# Changing a nanobody against a thiamine-binding domain protein

The target is a thiamine-binding protein domain-containing protein from the Bacteroidota/Chlorobiota group.

Target sequence: MDEKVISAEVSFIPIETNNYFEDVNEVLQIIKNAGIQYEINSFSTIVFGEKTKVFGLLRTIFDAMDVNSKFILVAKISNTCGCKIKN

Starting nanobody, numbered sequentially along the chain: QVQLVESGGGSVQAGGSLRLSCAASGRTVSSYYMAWFRQAPGKERENVAVILKKSGLTYYAESVKGRFTISRDNAKNTVYLQMNSLKPEDTAVYYCAAVKGLIDSDYRPEDYDYWGQGTQVTVSS

Folding the sequences together gives this model.
Amino acid sequence: MDEKVISAEVSFIPIETNNYFEDVNEVLQIIKNAGIQYEINSFSTIVFGEKTKVFGLLRTIFDAMDVNSKFILVAKISNTCGCKIKN
Amino acid sequence: QVQLVESGGGSVQAGGSLRLSCAASGRTVSSYYMAWFRQAPGKERENVAVILKKSGLTYYAESVKGRFTISRDNAKNTVYLQMNSLKPEDTAVYYCAAVKGLIDSDYRPEDYDYWGQGTQVTVSS
Repeated sequence: MDEKVISAEVSFIPIETNNYFEDVNEVLQIIKNAGIQYEINSFSTIVFGEKTKVFGLLRTIFDAMDVNSKFILVAKISNTCGCKIKN
Repeated sequence: QVQLVESGGGSVQAGGSLRLSCAASGRTVSSYYMAWFRQAPGKERENVAVILKKSGLTYYAESVKGRFTISRDNAKNTVYLQMNSLKPEDTAVYYCAAVKGLIDSDYRPEDYDYWGQGTQVTVSS
């Protein structure tokens, strides 16, 4: 199986909502439960993982939040992440 | 202020199934992050399953993945835990828990504000 590690910087931007931080918190739960490495900052998160898992995570975020919210999902995706992060 | 009442516990043979219910009153369950916890004698209370309030996505402790299913019925204001293929190690008091605010992904008991009284599940060999 392909073990190539890619990266994505993911920004989830709720719109037309009274619950901005709640929506962001829910997306953070989805990312944290994806089983891949992540680094969180204010409103974006960098994730590192196999290509299938990273794209799967993006799809999961979109589909999950599409049910009850309006948002913009922005992703910067690289196939050259430099991802021997721990060593 | 939400009040939670669990039901559906009991005794069952290994391999059997039970369905726990957590009936909420005072507020709607969709306004809360809902979870099931359990506590076996002499052990710490541990998260079993969670359901996210906005998305409805569900997450499970590794020990119950594929056997337990958390679900939510907003019309009945009730959260369920379907427990299949039960094992003796599933024997515990099961608790329904809720919190309205932000949660951490650790799903620790101290992150939850509202708790039911618990319902005993006993799985015999």

All structures and shifts in binding described here come from computation, not experiment.

## Trial 1: S55N + L102F + Y107R

This variant is predicted to bind far more weakly than the starting design, which remains the working design. Originally, binder S55 in CDR2 hydrogen-bonds to target E26 through both backbone and side chain, and lies against target A64. In CDR3, L102 touches target N25 and Y107 hydrogen-bonds to target N33. The variant has no reliable pose, so crowding by the larger asparagine or phenylalanine is only a possible explanation.

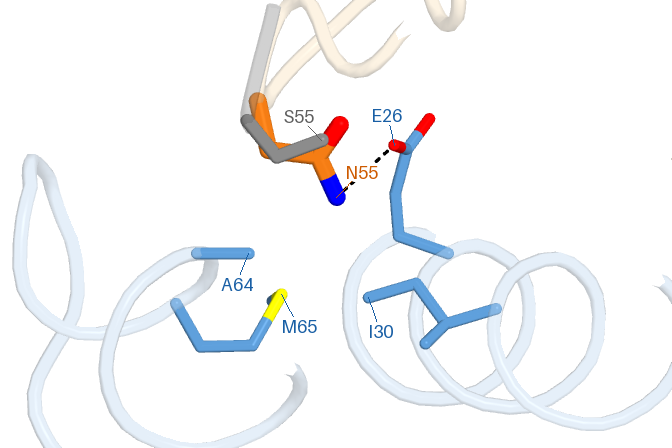
S55N near target E26, I30, A64 and M65, with the old side chain in gray, the new one in orange and target residues in blue. The close-ups each come from a single predicted structure, whose polar contacts are dashed; the text follows the consensus of the predictions, so the two can differ.

## Trial 2: Y59F + K100N

Predicted binding is essentially unchanged, and neither change is kept. Binder F59 rests against target N33 as the tyrosine did, suggesting that the hydroxyl is dispensable. Binder position 100 has no lasting target contact with either side chain. Added contacts with target E22 and E26 elsewhere bring no clear benefit.

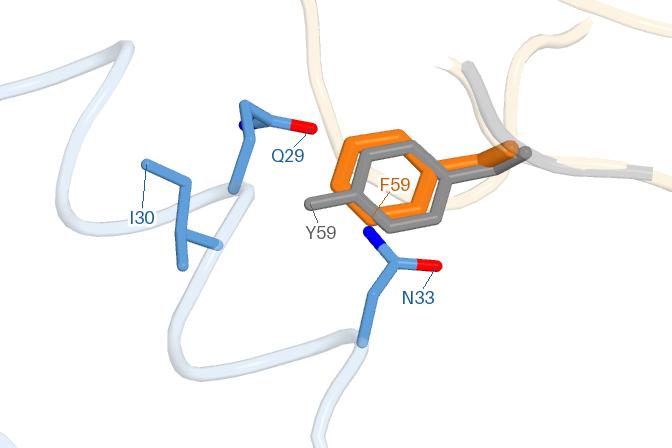
Y59F beside target Q29, I30 and N33.

## Trial 3: Y33P + S55G + L102Y

The modelled interaction gets much weaker, and the variant is dropped. Binder Y33, in CDR1, and S55 both offer hydroxyls to target E26, which proline and glycine cannot do. Leaving that carboxylate without these partners may be costly, though the bulkier Y102 could also contribute and no dependable complex emerges.

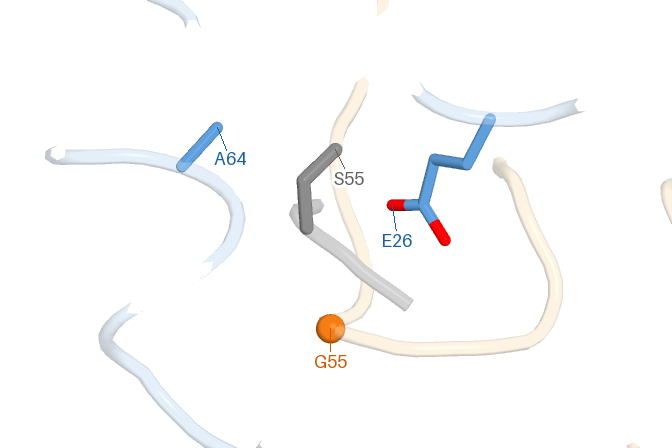
S55G beside target E26 and A64.

## Trial 4: L52N + S55D + G56N

These changes are expected to reduce affinity sharply and are discarded. In the working design, binder L52 lies against target E26 and Q29, while G56 only grazes E26. Asparagine makes position 52 polar, and D55 would replace a hydrogen-bond donor with a negative charge beside the acidic E26. Repulsion is plausible, but the variant's placement is uncertain.

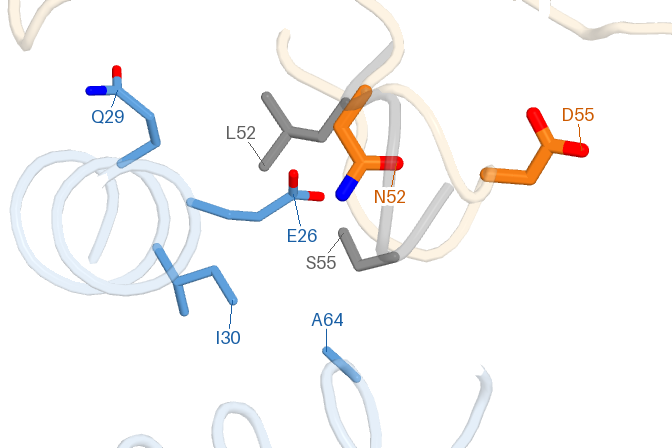
S55D and L52N laid onto the working design's pose, near target E26, Q29, I30 and A64.

## Trial 5: L52V + L57G + S105G

By the model, this variant is far less likely to bind, so the working design stands. Binder L57 covers target I30 and A64, a nonpolar patch well suited to leucine, and S105 touches target K32. Glycine removes both side chains, while valine shortens position 52. Lost surface contact may explain why no convincing pose is found.

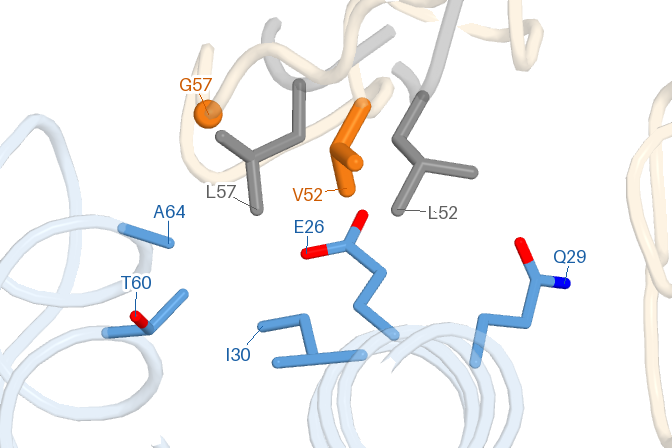
L52V and L57G near target E26, Q29, I30, T60 and A64.

## Trial 6: L52K + L57F

Predicted binding is greatly reduced, and the pair is set aside. Lysine might seem a natural partner for target E26, but it puts a charge where binder L52 supplies a nonpolar surface. Phenylalanine keeps position 57 hydrophobic, yet may fit target I30 and A64 poorly. Without a trustworthy pose, the two effects cannot be separated.

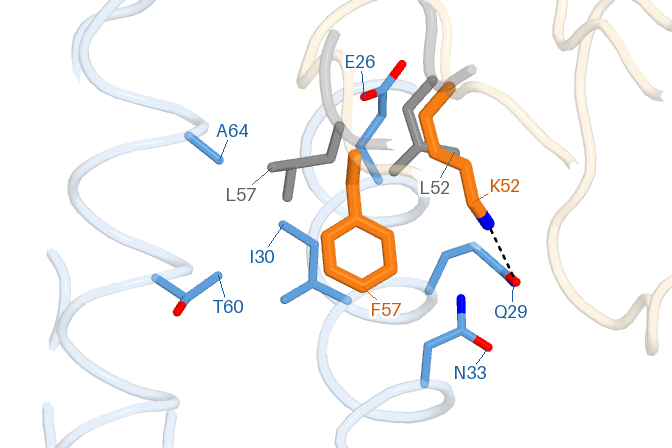
L57F and L52K near target E26, Q29, I30, N33, T60 and A64.

## Trial 7: L102V + Y107W

The modelled interaction stays about as strong, and the working design is retained. Binder V102 preserves the contact with target N25. W107 still hydrogen-bonds to target N33, and its larger ring now lies against N33 and Q29. These positions appear to tolerate related side chains, although the extra surface yields no evident gain.

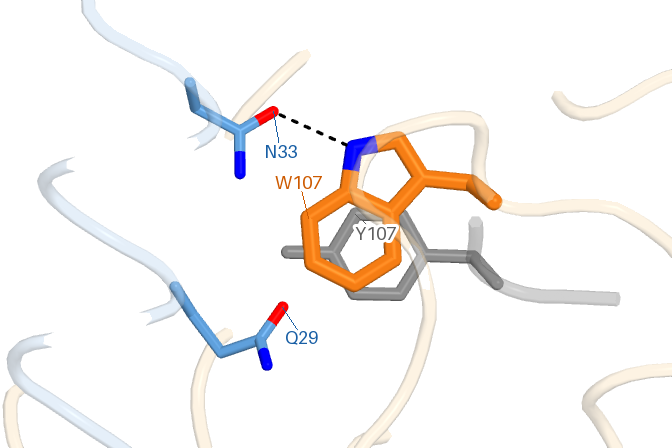
Y107W beside target Q29 and N33.

## Trial 8: L52I + K53R + L57Y + L102E

This combination is predicted to bind much more weakly and is not adopted. Arginine could in principle preserve the salt bridge from binder K53 to target E22. However, isoleucine reshapes position 52, tyrosine brings a large ring to the target's I30 and A64 patch, and E102 adds negative charge near an acidic helix. No pose is firm enough to show which matters.

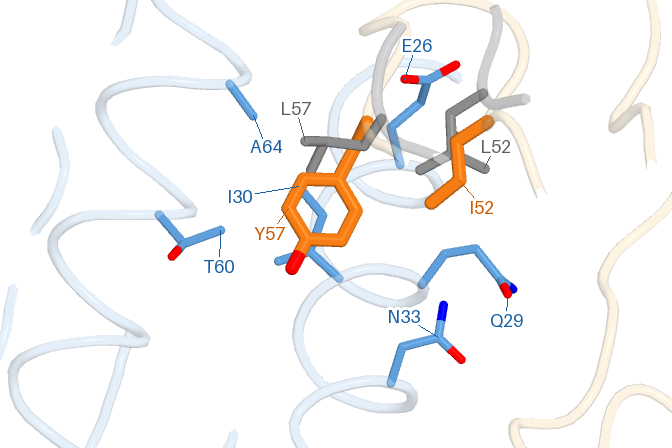
L57Y and L52I near target E26, Q29, I30, N33, T60 and A64.

## Trial 9: S55T + Y59H + D104S

Affinity is expected to fall steeply, so these changes are left behind. Threonine keeps the hydroxyl of binder S55 but adds a methyl group, perhaps too much between target E26 and A64. Histidine alters the ring facing target N33, and binder D104 had only a marginal contact with target Q29. The variant's pose is unresolved, leaving the cause open.

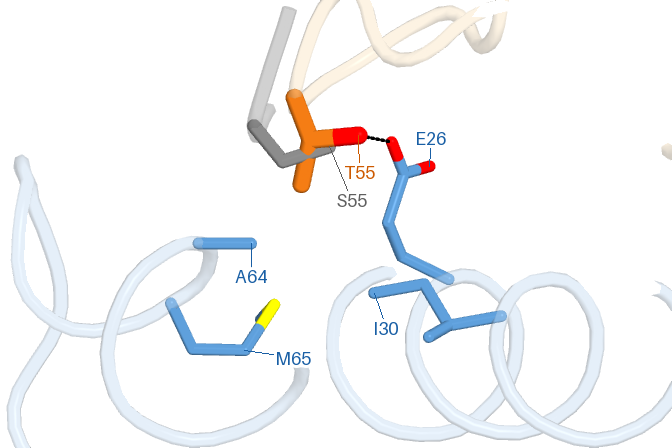
S55T near target E26, I30, A64 and M65.

## Trial 10: G101L + Y107N

The variant is predicted to bind more tightly and becomes the working design. Binder G101 had no persistent target contact, whereas leucine reaches target F21 and N25. Binder L102 also gains a backbone hydrogen bond to N25, and Y33 now touches target Q29. Meanwhile, N107 gives up the hydrogen bond to target N33. The leucine's added nonpolar surface is the likelier source of the gain, though it is not tested alone.

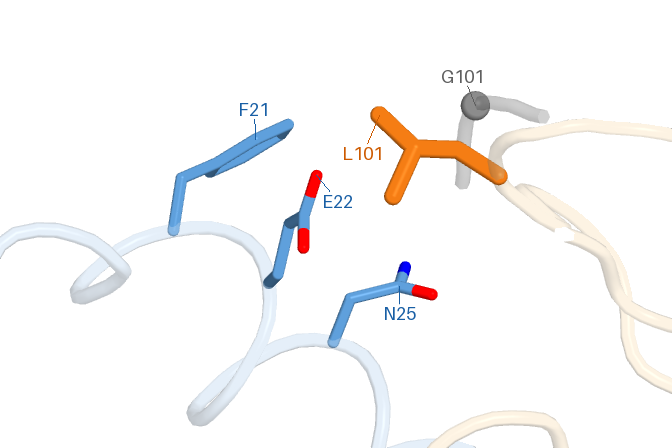
G101L near target F21, E22 and N25, with the old binder laid onto the new pose.

## Trial 11: L52V + S55E

The modelled interaction becomes far weaker than the working design's, and both changes are rejected. Glutamate at binder position 55 would bring a longer, negatively charged side chain toward target E26, while V52 would reach less far than leucine. Either could disturb CDR2, but the model settles on no clear arrangement.

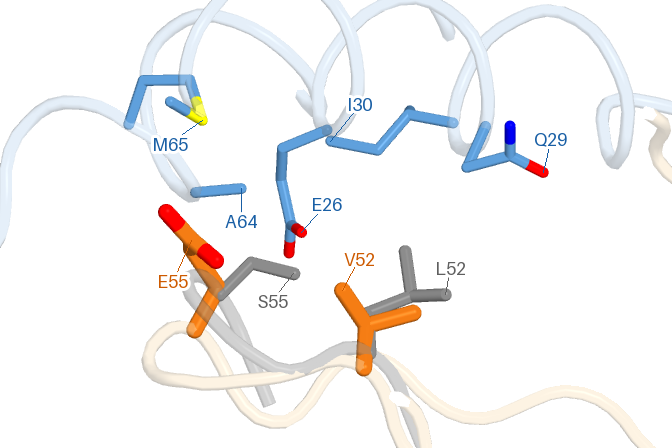
S55E and L52V laid onto the working design's pose, near target E26, Q29, I30, A64 and M65.

## Trial 12: K53P + K100E + D104G

This set is expected to enhance affinity, and all three changes enter the working design. Binder P53 gives up the salt bridge to target E22 and rests against E26. G104 makes a backbone hydrogen bond to target Q29, which the aspartate only brushed, while E100 has no regular target contact.

Binder Y33 trades its hydrogen bond to the E26 side chain for bonds to the target backbone at N25 and E26. Binder L52 loses contact with Q29, and K54 with E22. A rigid proline and a flexible glycine may help the loops settle differently, but no single change can be credited.

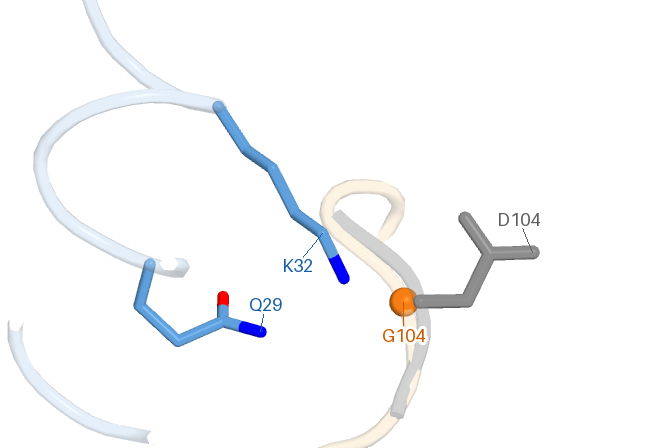
D104G beside target Q29 and K32.

## Trial 13: Y33N + L52K

By the model, binding becomes much less likely, and the working design is kept. Binder Y33 now hydrogen-bonds to the target backbone and the N25 side chain, and lies against N25 and Q29. Asparagine is probably too short to do all this, and K52 again puts a charge in the leucine's place beside target E26. The variant cannot be placed with confidence.

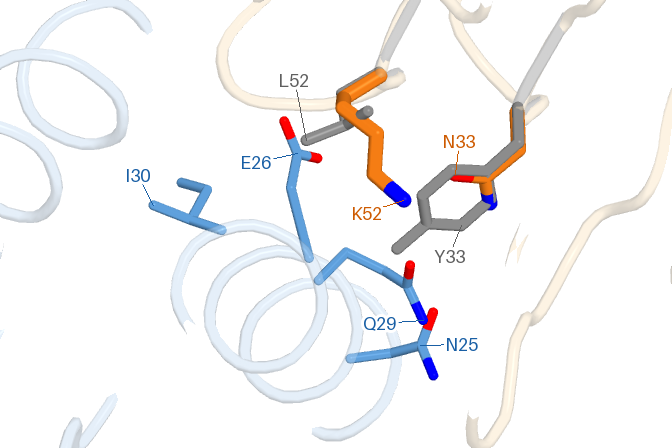
Y33N and L52K laid onto the working design's pose, near target N25, E26, Q29 and I30.

## Trial 14: Y33S + G56R + L101A + L102V

Predicted binding is severely reduced, and none of these changes carries forward. Serine removes the ring of binder Y33, and alanine trims L101, which now contacts target E22 and N25. Arginine adds bulk at position 56, near target E26. With no reliable pose, these are likelier suspects than L102V, which was tolerated in trial 7.

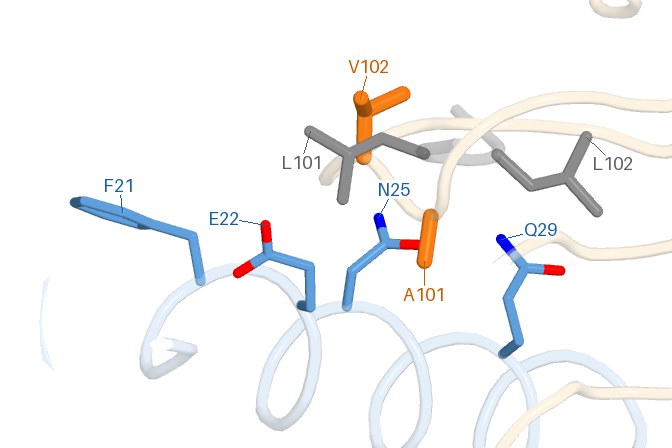
L102V and L101A laid onto the working design's pose, near target F21, E22, N25 and Q29.

## Trial 15: S55N + L101D

This pair is predicted to bind far more weakly and is dropped. Asparagine may not fit where binder S55 bonds to target E26 and touches A64. Aspartate replaces the nonpolar L101 with a charge that could repel target E22. Both explanations are tentative, since no credible pose is obtained.

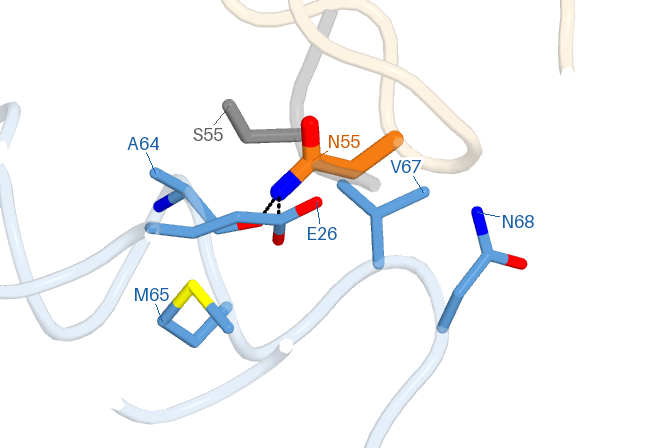
S55N near target E26, A64, M65, V67 and N68.

## Trial 16: Y33I + S55Q + L57H + G104A

The modelled interaction weakens greatly, so the working design stays. Isoleucine cannot make the side-chain hydrogen bonds of binder Y33, glutamine lengthens position 55, and histidine brings polarity to target I30 and A64. Alanine may also restrict the backbone where G104 bonds to target Q29. The pose is too uncertain to apportion the loss.

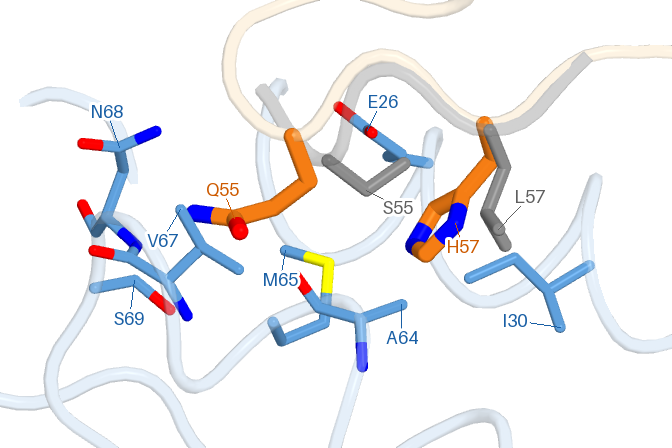
S55Q and L57H laid onto the working design's pose, near target E26, I30, A64, M65, V67, N68 and S69.

## Trial 17: T28S + L102V + G104D + N107S

Predicted binding is improved, and this variant becomes the working design. Binder V102 still touches target Q29 and keeps the backbone hydrogen bond to N25, but loses the one to Q29. The restored D104 makes a backbone hydrogen bond to target K32 in place of the glycine's bond to Q29. Binder D106 gains a hydrogen bond to target N33, while S105 leaves K32. Positions 28 and 107 have no consistent target contact before or after. The gain may reflect a repositioned CDR3, as position 104 is aspartate or glycine in different improved designs.

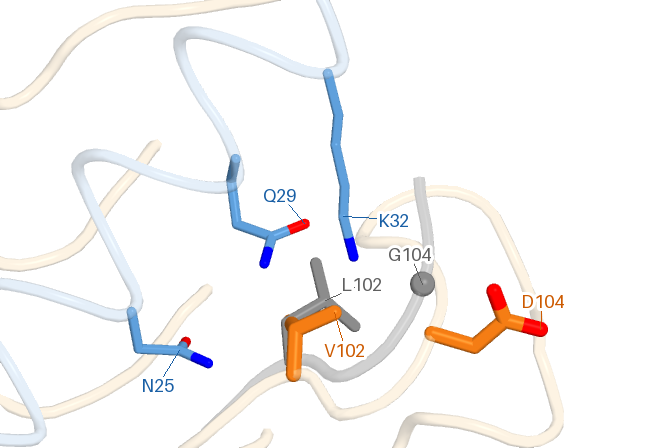
L102V and G104D near target N25, Q29 and K32.

## The resulting design

The best design is that of trial 17, which differs from the start by T28S + K53P + K100E + G101L + L102V + Y107S. It is predicted to bind far more tightly than the starting nanobody, with a confidently modelled interface.

Final sequence: QVQLVESGGGSVQAGGSLRLSCAASGRSVSSYYMAWFRQAPGKERENVAVILPKSGLTYYAESVKGRFTISRDNAKNTVYLQMNSLKPEDTAVYYCAAVELVIDSDSRPEDYDYWGQGTQVTVSS

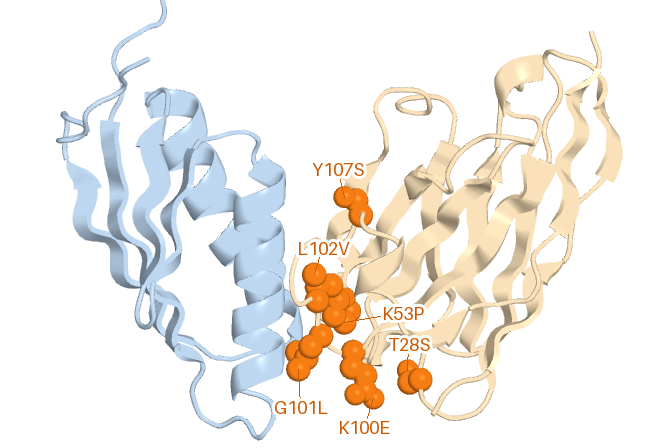
The whole final complex, with the target in pale blue, the binder in pale orange and side chains that differ from the start as orange spheres.

## What the predictions favor against this target

The interface centres on the target helix running from F21 to N33, with support from A64 and N68. Around target E26, the predictions favor a small hydrogen-bond donor, S55, and the nonpolar L52, joined by P53. Binder L57 covers target I30 and A64, and K54, never varied, forms a salt bridge with target D23. Tyrosine at binder position 33 offers both a ring for target N25 and Q29 and a hydroxyl that reaches the helix backbone.

In CDR3, the predictions favor leucine at 101 against target E22 and N25, and leucine or valine at 102. Backbone hydrogen bonds from binder 102 and 104, and a bond from D106 to target N33, hold the loop along the helix. Position 59 accepts tyrosine or phenylalanine. Positions 100 and 107 appear permissive, and the original salt bridge from position 53 is dispensable.

The predictions argue against replacing Y33, L52, S55 or L57, even conservatively, and against shrinking L101 or placing acidic side chains close to target E22 and E26. Every variant altering one of those five residues is predicted to bind far more weakly, but each carries several changes, so the evidence is firmer for preserving the group than for any one member.